The target was a C-type lectin domain-containing protein from Panagrolaimus.

Target sequence: MKYWLLLASIICYSIHAITSSEQIPTNPVTANCPEGYVYFQASHSCYGRDPGMIGWNTWAKAEQYCEKHGGHLPSLHSIEETKFIISFGTPDGWGVWVGLYSIDEINSWKWSDGTPTDYIPWIFGNDFPFNNDNINATCVYANPYWNPTGSLINDYCSTVNLFVCQIPVKNK

Starting binder: MSEEEKEKLIKKLKIERIKLYQEIKRLVNEDGDPKKIYDLGEEIEEVFEKLEELGAVEPFEEQYHKIMLSGVKEAYEEYLKEQ

Computed backbone of the complex, before any changes:
């Protein structure tokens, strides 16, 4: 019953934890991140995953979790941020949720953290979403298999993907 | 086959792979039919083999796809034992 999810998740999570810890740069120059979070200089933010969840959830539950911990699903404003977020999803072939969503049936897109929608790297370098004929595909994940020319794919918000939370570092 | 035809085929196969993964993820989350999930895993393997023949699979991709497909197969075999 739920063992499909559990079995696959345990295998993939174990491999992901091993490989991702070696690939994620940490450079804590001026910031204290919460325990278990890592600092990423290009976005000046801390990133962390729910260790009590096997690394996946629906978009809404993932965003809700991040909000309870003082953050949001990640926003993307550069290729460097995109590469960093993809690295969380690489080991298992699952996608990594980003905070991009639509409330108008894929006509326009917003970041859940309220930052400007100034950079949307759709897969294949397109200027339109992958599922451009499905008005219900209103949530977005990053594809771990694609390079930095475009990695974002829209999907049903009720599907399951990996996620991390982003907490901006606020300095004077 | 011309380079243009090859690139078009590669893109078509990559699109197909993405759609198959989206369907698997949906069914897994909905506790869907284990046989349908297994059959989709077989379809992904076929697409992956075609991409590999065209030289369109990075070694990194191959490693992770094998782990994922093995997990789907093992989970289905475990399901059959419980029936």
């Amino acid at each position: 019953m739920k063992y499909w999810l559990l079995l696959a998740s345990i295998i993939c999570y174990s491999i992901h934890a091993i490989t991702s810890s070696e690939q994620i740069p940490t450079n804590p120059v001026t910031a204290n991140c919460p325990e278990g979070y890592v600092y990423f200089q290009a976005s000046h933010s801390c990133y962390g995953r729910d260790p009590g969840m096997i690394g996946w959830n629906t978009w809404a539950k993932a965003e809700q979790y991040c909000e309870k911990h003082g953050g949001h699903l990640p926003s993307l404003h550069s290729i460097e941020e995109t590469k960093f977020i993809i690295s969380f999803g690489t080991p298992d072939g699952w996608g990594v949720w980003v905070g991009l969503y639509s409330i108008d049936e894929i006509n326009s897109w917003k970041w859940s953290d309220g930052t400007p929608t100034d950079y949307i790297p759709w897969i294949f370098g397109n200027d339109f979403p992958f599922n451009n004929d499905n008005i219900n595909a209103t949530c977005v994940y990053a594809n771990p298999y694609w390079n930095p020319t475009g990695s974002l794919i829209n999907d049903y918000c009720s599907t399951v993907n990996l996620f991390v939370c982003q907490i901006p570092v606020k300095n004077k | 086959m011309s380079e243009e035809e090859k690139e078009k085929l590669i893109k078509k196969l990559k699109i197909e792979r993405i759609k198959l993964y989206q369907e698997i993820k949906r069914l897994v989350n909905e506790d869907g039919d284990p046989k349908k999930i297994y059959d989709l895993g077989e379809e992904i393997e076929e697409v992956f083999e075609k991409l590999e023949e065209l030289g369109a699979v990075e070694p990194f991709e191959e490693q992770y796809h094998k782990i994922m497909l093995s997990g789907v197969k093992e989970a289905y075999e475990e399901y059959l034992k419980e029936q």

The complex structures and binding outcomes below were all predicted by computation, not measured.

## Variant 1: M68E

Carrying M68E, the binder was predicted to bind better than the starting design. On helix 3, M68 had touched only target W94. Glutamate kept that contact and hydrogen-bonded to target T90 and the backbone of D92 and G93. Those bonds probably outweighed the cost of putting a negative charge beside D92. This variant became the incumbent, the design on which further swaps were made.

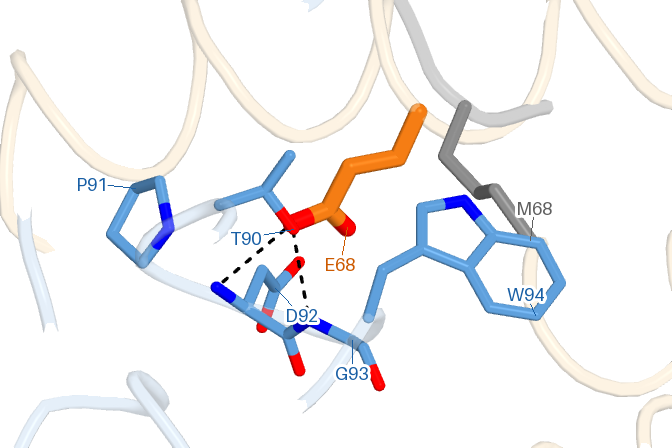
M68E by target T90, P91, D92, G93 and W94, with the old side chain gray, the new one orange and target residues blue. Here and below, any dashes link polar atoms that lie close in one sampled model; the description keeps to bonds found in a majority of the models.

## Variant 2: R17F, F60Y

With R17F and F60Y, modelled binding grew stronger. On helix 1, R17 gave up a salt bridge to target D92, and phenylalanine settled against the target's aromatic Y145 and W146. On helix 3, F60 had leaned on target P91, whereas tyrosine, with its added hydroxyl, hydrogen-bonded to the backbone of P144 and met P148. Either swap could have supplied the gain, and both were kept.

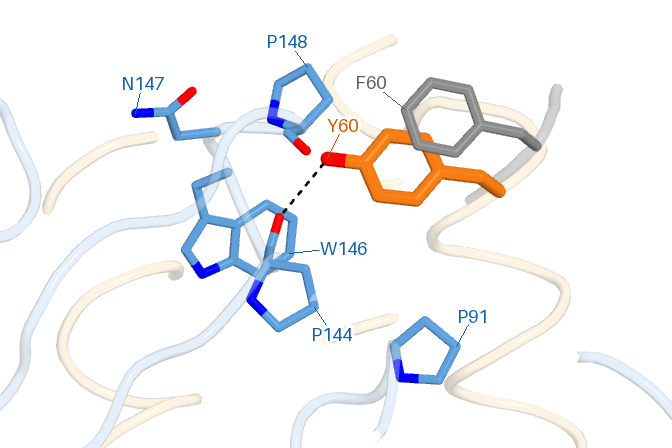
F60Y with target P91, P144, W146 and P148.

## Variant 3: R26W

The R26W swap seemed to hurt predicted binding badly and was dropped. R26, on helix 1, had only grazed target T159, while tryptophan rested against Y156. Elsewhere, binder Y21 picked up target W94, and binder D31 lost a hydrogen bond to target W4. These modest changes did not explain so large a loss.

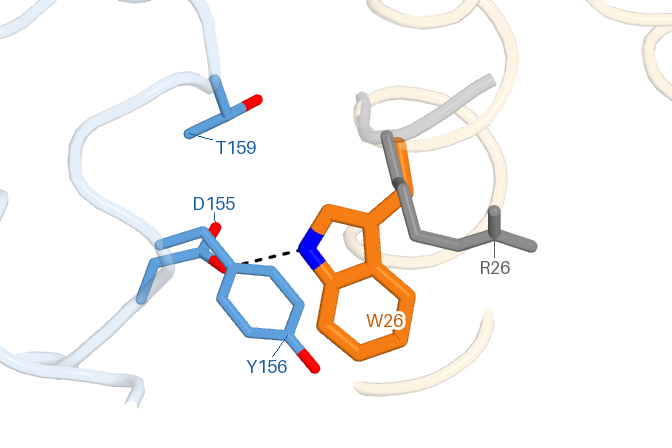
R26W near target D155, Y156 and T159.

## Variant 4: Q22N, Y64F, H65N

Carrying Q22N, Y64F and H65N, the binder was predicted to bind far worse than the incumbent. Q22, on helix 1, had hydrogen-bonded to target N131, Y141 and the N154 backbone. On helix 3, Y64 had sat among target P91, D92, P144 and Y145, and the H65 backbone had bonded to Y145. The variant could not be placed reliably, so its new contacts were unknown. Asparagine may have been too short to replace Q22, but that swap was not tested alone.

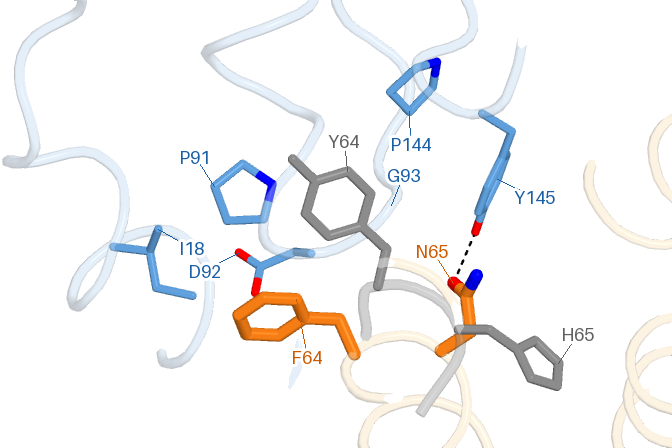
Y64F and H65N with target P91, D92, P144 and Y145.

## Variant 5: E68K, G71M, K73R

The E68K, G71M and K73R swaps, all on helix 3, seemed to help predicted binding. In the incumbent, E68 no longer made its earlier hydrogen bonds and simply lay against the like-charged target D92. Lysine removed that repulsion, bonded to the target's G93 backbone and touched W94 and Y145. G71 had hardly reached target L7 and I10, whereas methionine contacted I10, I11, D92 and W94, plausibly filling a largely hydrophobic gap. Position 73 made no lasting contact before or after. All three were carried forward, with their shares of the gain unresolved.

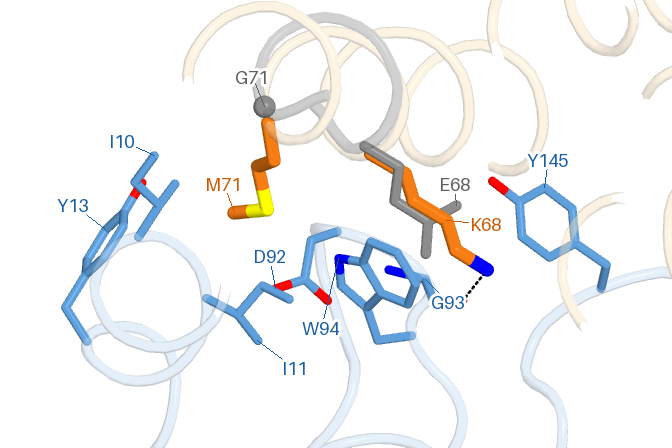
E68K and G71M among target I10, I11, D92, G93, W94 and Y145.

## Variant 6: R26Y, P34D, K68E

Edited by R26Y, P34D and K68E, the binder was expected to bind much less strongly. Returning to glutamate at 68 lost the contacts with target G93 and W94 and left only a brush with Y145. Y26 let go of target Y156. On helix 2, where P34 had rested on target Y3, aspartate formed a hydrogen bond to Y3 and a salt bridge to K2. The loss of K68 was a likely contributor to the drop, and the incumbent stayed.

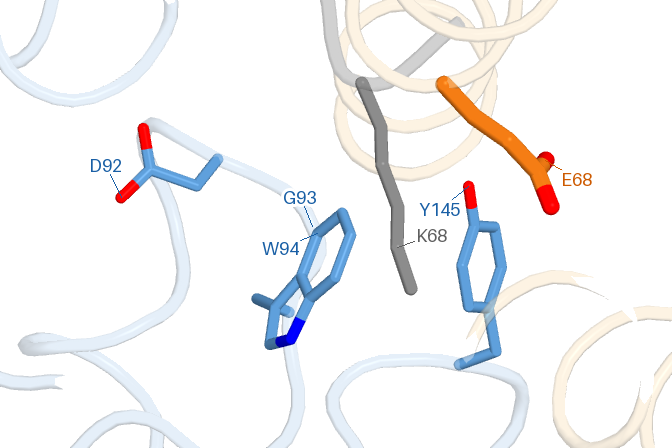
K68E beside target D92, G93, W94 and Y145.

## Variant 7: Q22D, L51V, E82F

Together, Q22D, L51V and E82F seemed to do severe harm to modelled binding. D22 retained the hydrogen bond to target Y141 but lost the one to the N154 backbone, and it placed a negative charge near D155, probably a poor match. V51, on helix 2, still touched target W146 as leucine had. F82, at the end of helix 3, lost the glutamate's bond to the target's M1 backbone. None was kept.

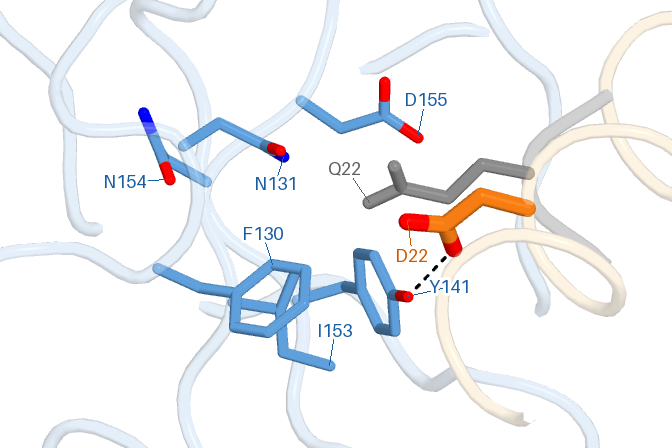
Q22D with target N131, Y141, N154 and D155.

## Variant 8: K25W, L51M, K68N

Carrying K25W, L51M and K68N, the binder fared far worse in the predictions, and no trustworthy bound arrangement emerged. K25, on helix 1, had lain along target W94 and V160 while hydrogen-bonding to N161. Binder L51 had touched target W146, and K68 had engaged G93, W94 and Y145. Lysine offers a flexible hydrocarbon stem with a polar tip, and replacing two of them around W94 may have been too disruptive.

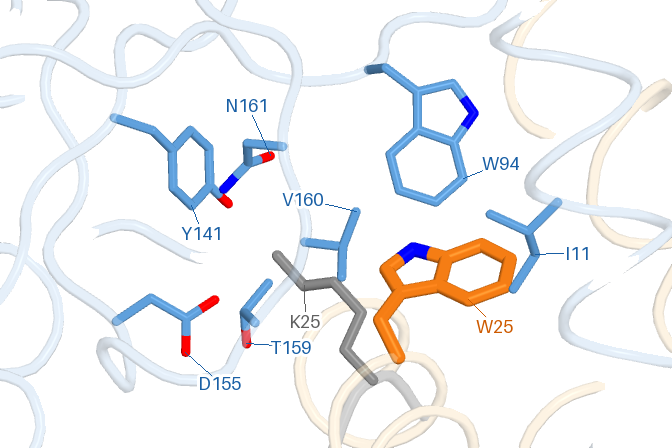
K25W with target W94, T159, V160 and N161.

## Variant 9: V28L, D31Q, E61D

With V28L, D31Q and E61D, computed binding was much weaker, and the binder docked differently. V28, on helix 1, had nestled against target Y3, W4 and L7, whereas leucine met I11 and W94. In the following binder loop, Q31 lost the aspartate's salt bridge to target K2. On helix 3, the shorter D61 lost E61's contacts with target Y145 and W146, including a backbone hydrogen bond. Disturbing several anchors at once may have let the binder move.

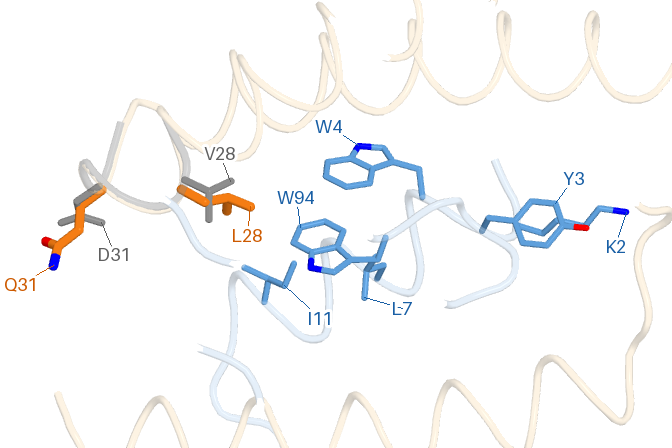
V28L and D31Q with target K2, Y3, W4, L7, I11 and W94.

## Variant 10: I18V, D31E, F48Y

The I18V, D31E and F48Y swaps seemed to weaken predicted binding greatly. I18, on helix 1, had reached target F124, F130, W146 and I153, but the smaller valine held only F130 and I153. E31 touched target W4 instead of pairing with K2, and Y48, on helix 2, lost the phenylalanine's contact with target W146. Poorer coverage of the target's aromatic patch was one plausible cause.

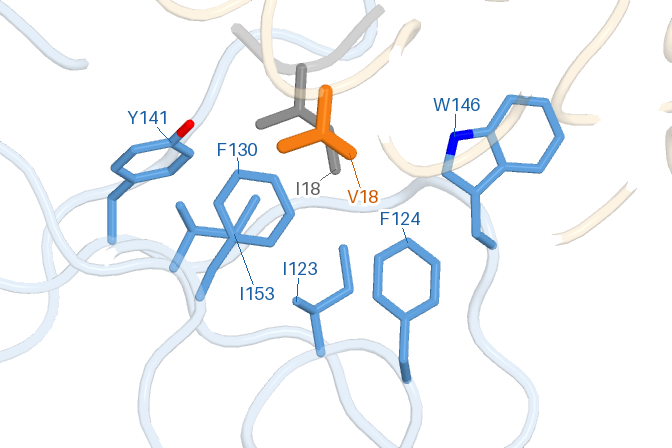
I18V among target F124, F130, W146 and I153.

## Variant 11: Y21K

Carrying Y21K alone, the binder was predicted to bind far worse than the incumbent. The helix 1 tyrosine had rested on target W94. Lysine went to target G93 instead and hydrogen-bonded to its backbone. Binder F48 and E61 also stopped leaning on target W146, and binder D31 on target K2. A new hydrogen bond apparently could not replace an aromatic ring against W94.

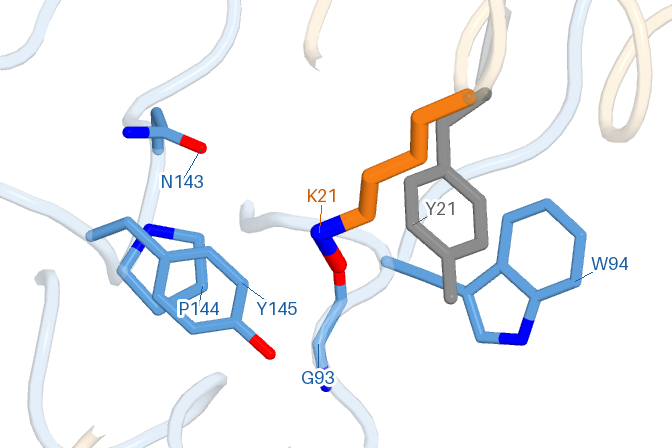
Y21K near target G93, W94 and Y145.

## Variant 12: F48L, V72K

After F48L and V72K, the binder was expected to hold the target much less tightly. L48 failed to reach target W146, and binder L51 and E61 also lost their packing there. V72, on helix 3, had touched target W94 and bonded through its backbone to Y3, while lysine found no stable partner. Each swap removed hydrophobic contact with a target tryptophan, so either could have been responsible.

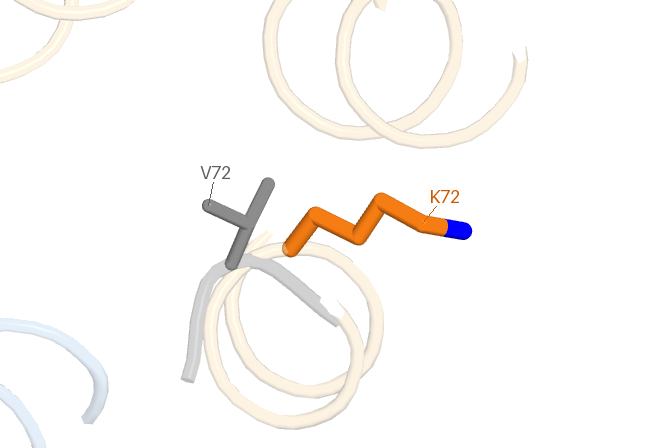
V72K, with no target residue close enough to be drawn.

## Variant 13: K25R, D31G, Y64F

The combination of K25R, D31G and Y64F seemed to cost a great deal of predicted affinity. R25 preserved the lysine's contacts with target W94 and N161 and bonded to the V160 backbone. F64 occupied much the same site as tyrosine, though its backbone bond to target Y145 disappeared. G31 lost the salt bridge to target K2, while binder V28 and I37 came away from target Y3, suggesting a looser grip on the target's N-terminal end.

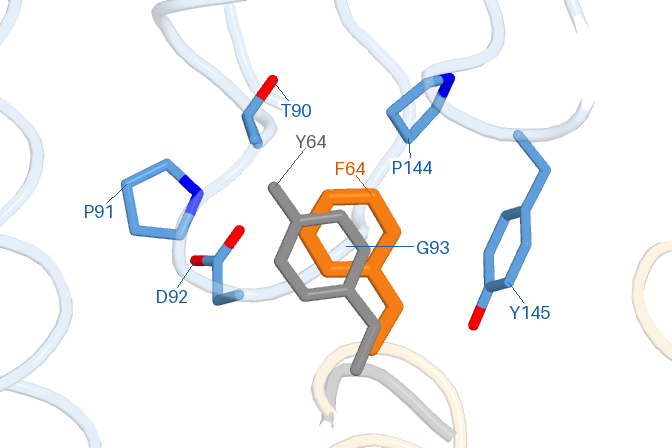
Y64F among target T90, P91, D92, G93, P144 and Y145.

## Variant 14: R26K, E61R

Carrying R26K and E61R, the binder bound far worse in the model and shifted on the target. K26 touched target Y156 just as arginine had. R61, however, lost the glutamate's hold on target Y145 and W146, and binder V28 separated from target Y3, W4 and L7. The contacts made position 61 the likelier cause, although the swaps were not tested separately.

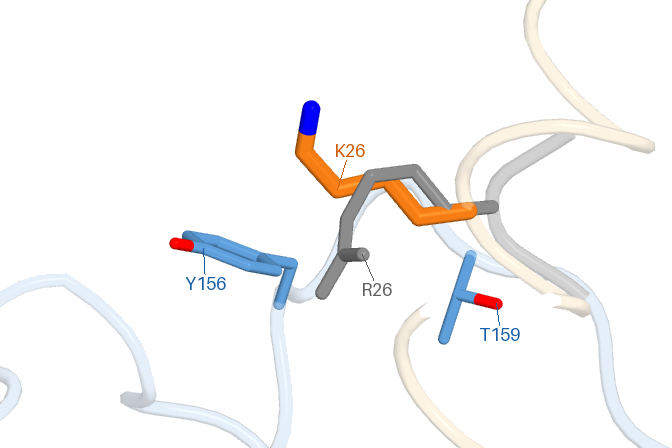
R26K beside target Y156 and T159.

## Variant 15: K14L, I67L

With K14L and I67L, predicted binding fell sharply, and the binder again shifted. L14, on helix 1, kept the lysine's partners, target F124 and W146, yet nearby binder F17 and I18 both lost W146. On helix 3, position 67 moved from target P91 and D92 to Y13. The contacts did not reveal which swap set off the movement.

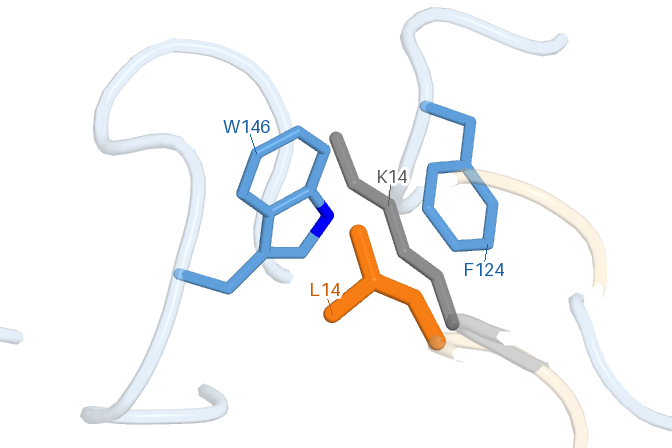
K14L with target F124 and W146.

## Variant 16: R26Y, A56T, E74Q

The R26Y, A56T and E74Q swaps seemed to leave predicted binding about the same, so the incumbent stayed. Position 26 traded contact with target Y156 for a hydrogen bond from its own backbone to T159. Loop residue 56 lost a faint contact with target W146, while Q74, on helix 3, made a fuller one with I10. Binder F48 and L51 also left W146, which suggested that those two contacts were not essential.

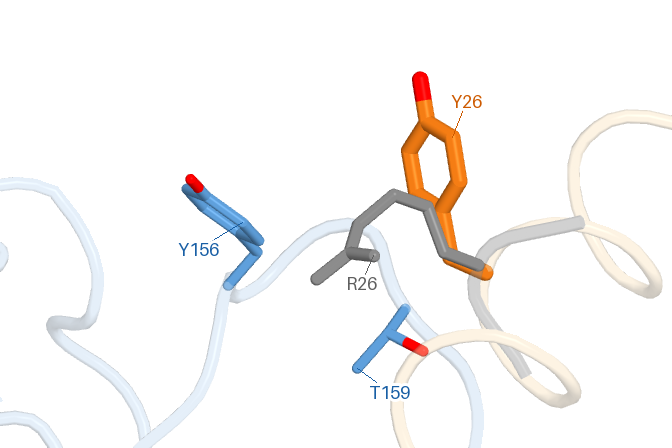
R26Y beside target Y156 and T159.

## Variant 17: I67V, Y79W

Carrying I67V and Y79W, the binder was predicted to bind much like the incumbent, and neither swap was kept. V67 retained target D92 but lost P91. Late in helix 3, Y79 had only skimmed target M1, Y3 and L6, whereas tryptophan lay against Y3 and L6. Binder F48 lost target W146. Small gains and losses may have cancelled.

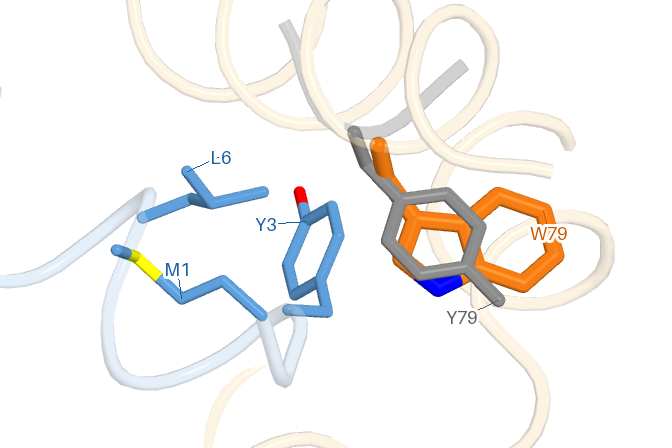
Y79W near target M1, Y3 and L6.

## The resulting design

Variant 5 was the best overall, with far better predicted binding than the start. Its net swaps were R17F, F60Y, M68K, G71M and K73R.

Final binder: MSEEEKEKLIKKLKIEFIKLYQEIKRLVNEDGDPKKIYDLGEEIEEVFEKLEELGAVEPYEEQYHKIKLSMVREAYEEYLKEQ

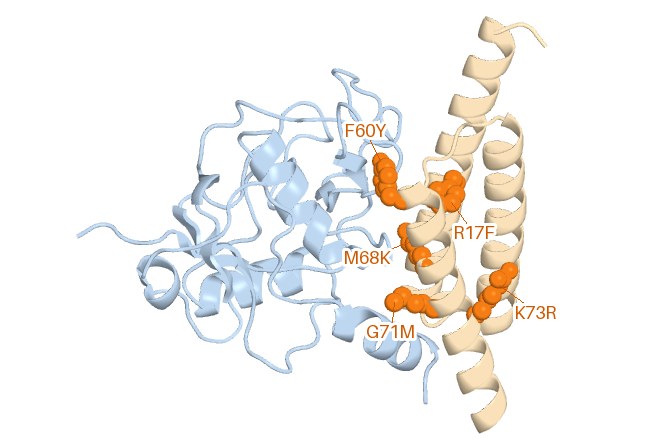
The final complex, with the target pale blue, the binder pale orange and side chains that differ from the start as orange spheres.

## What the predictions favored

The predictions favored covering the target's exposed aromatic residues, although most evidence came from combined swaps. On helix 1, that meant an aromatic F17 against target Y145 and W146, a full-sized hydrophobic I18 against F124 and F130, and a ring at 21 against W94, the last supported by a single swap. Along the same helix, neutral Q22 bonded to target Y141 and N154, K25 reached N161, and compact V28 fitted the target's N-terminal helix. Binder D31 paired with target K2.

On helix 3, the favored set was Y60, the long acidic E61 and aromatic Y64, with the latter two holding the target loop around Y145. Beyond them, K68 reached the target's G93 backbone, and hydrophobic M71 and V72 bordered W94.

The predictions argued against lysine at 21 and tryptophan at 26. Less certainly, they disfavored shortening 18, 22 or 61, reversing the charge at 61, replacing D31, charging 72, or choosing glutamate over lysine at 68 beside target D92.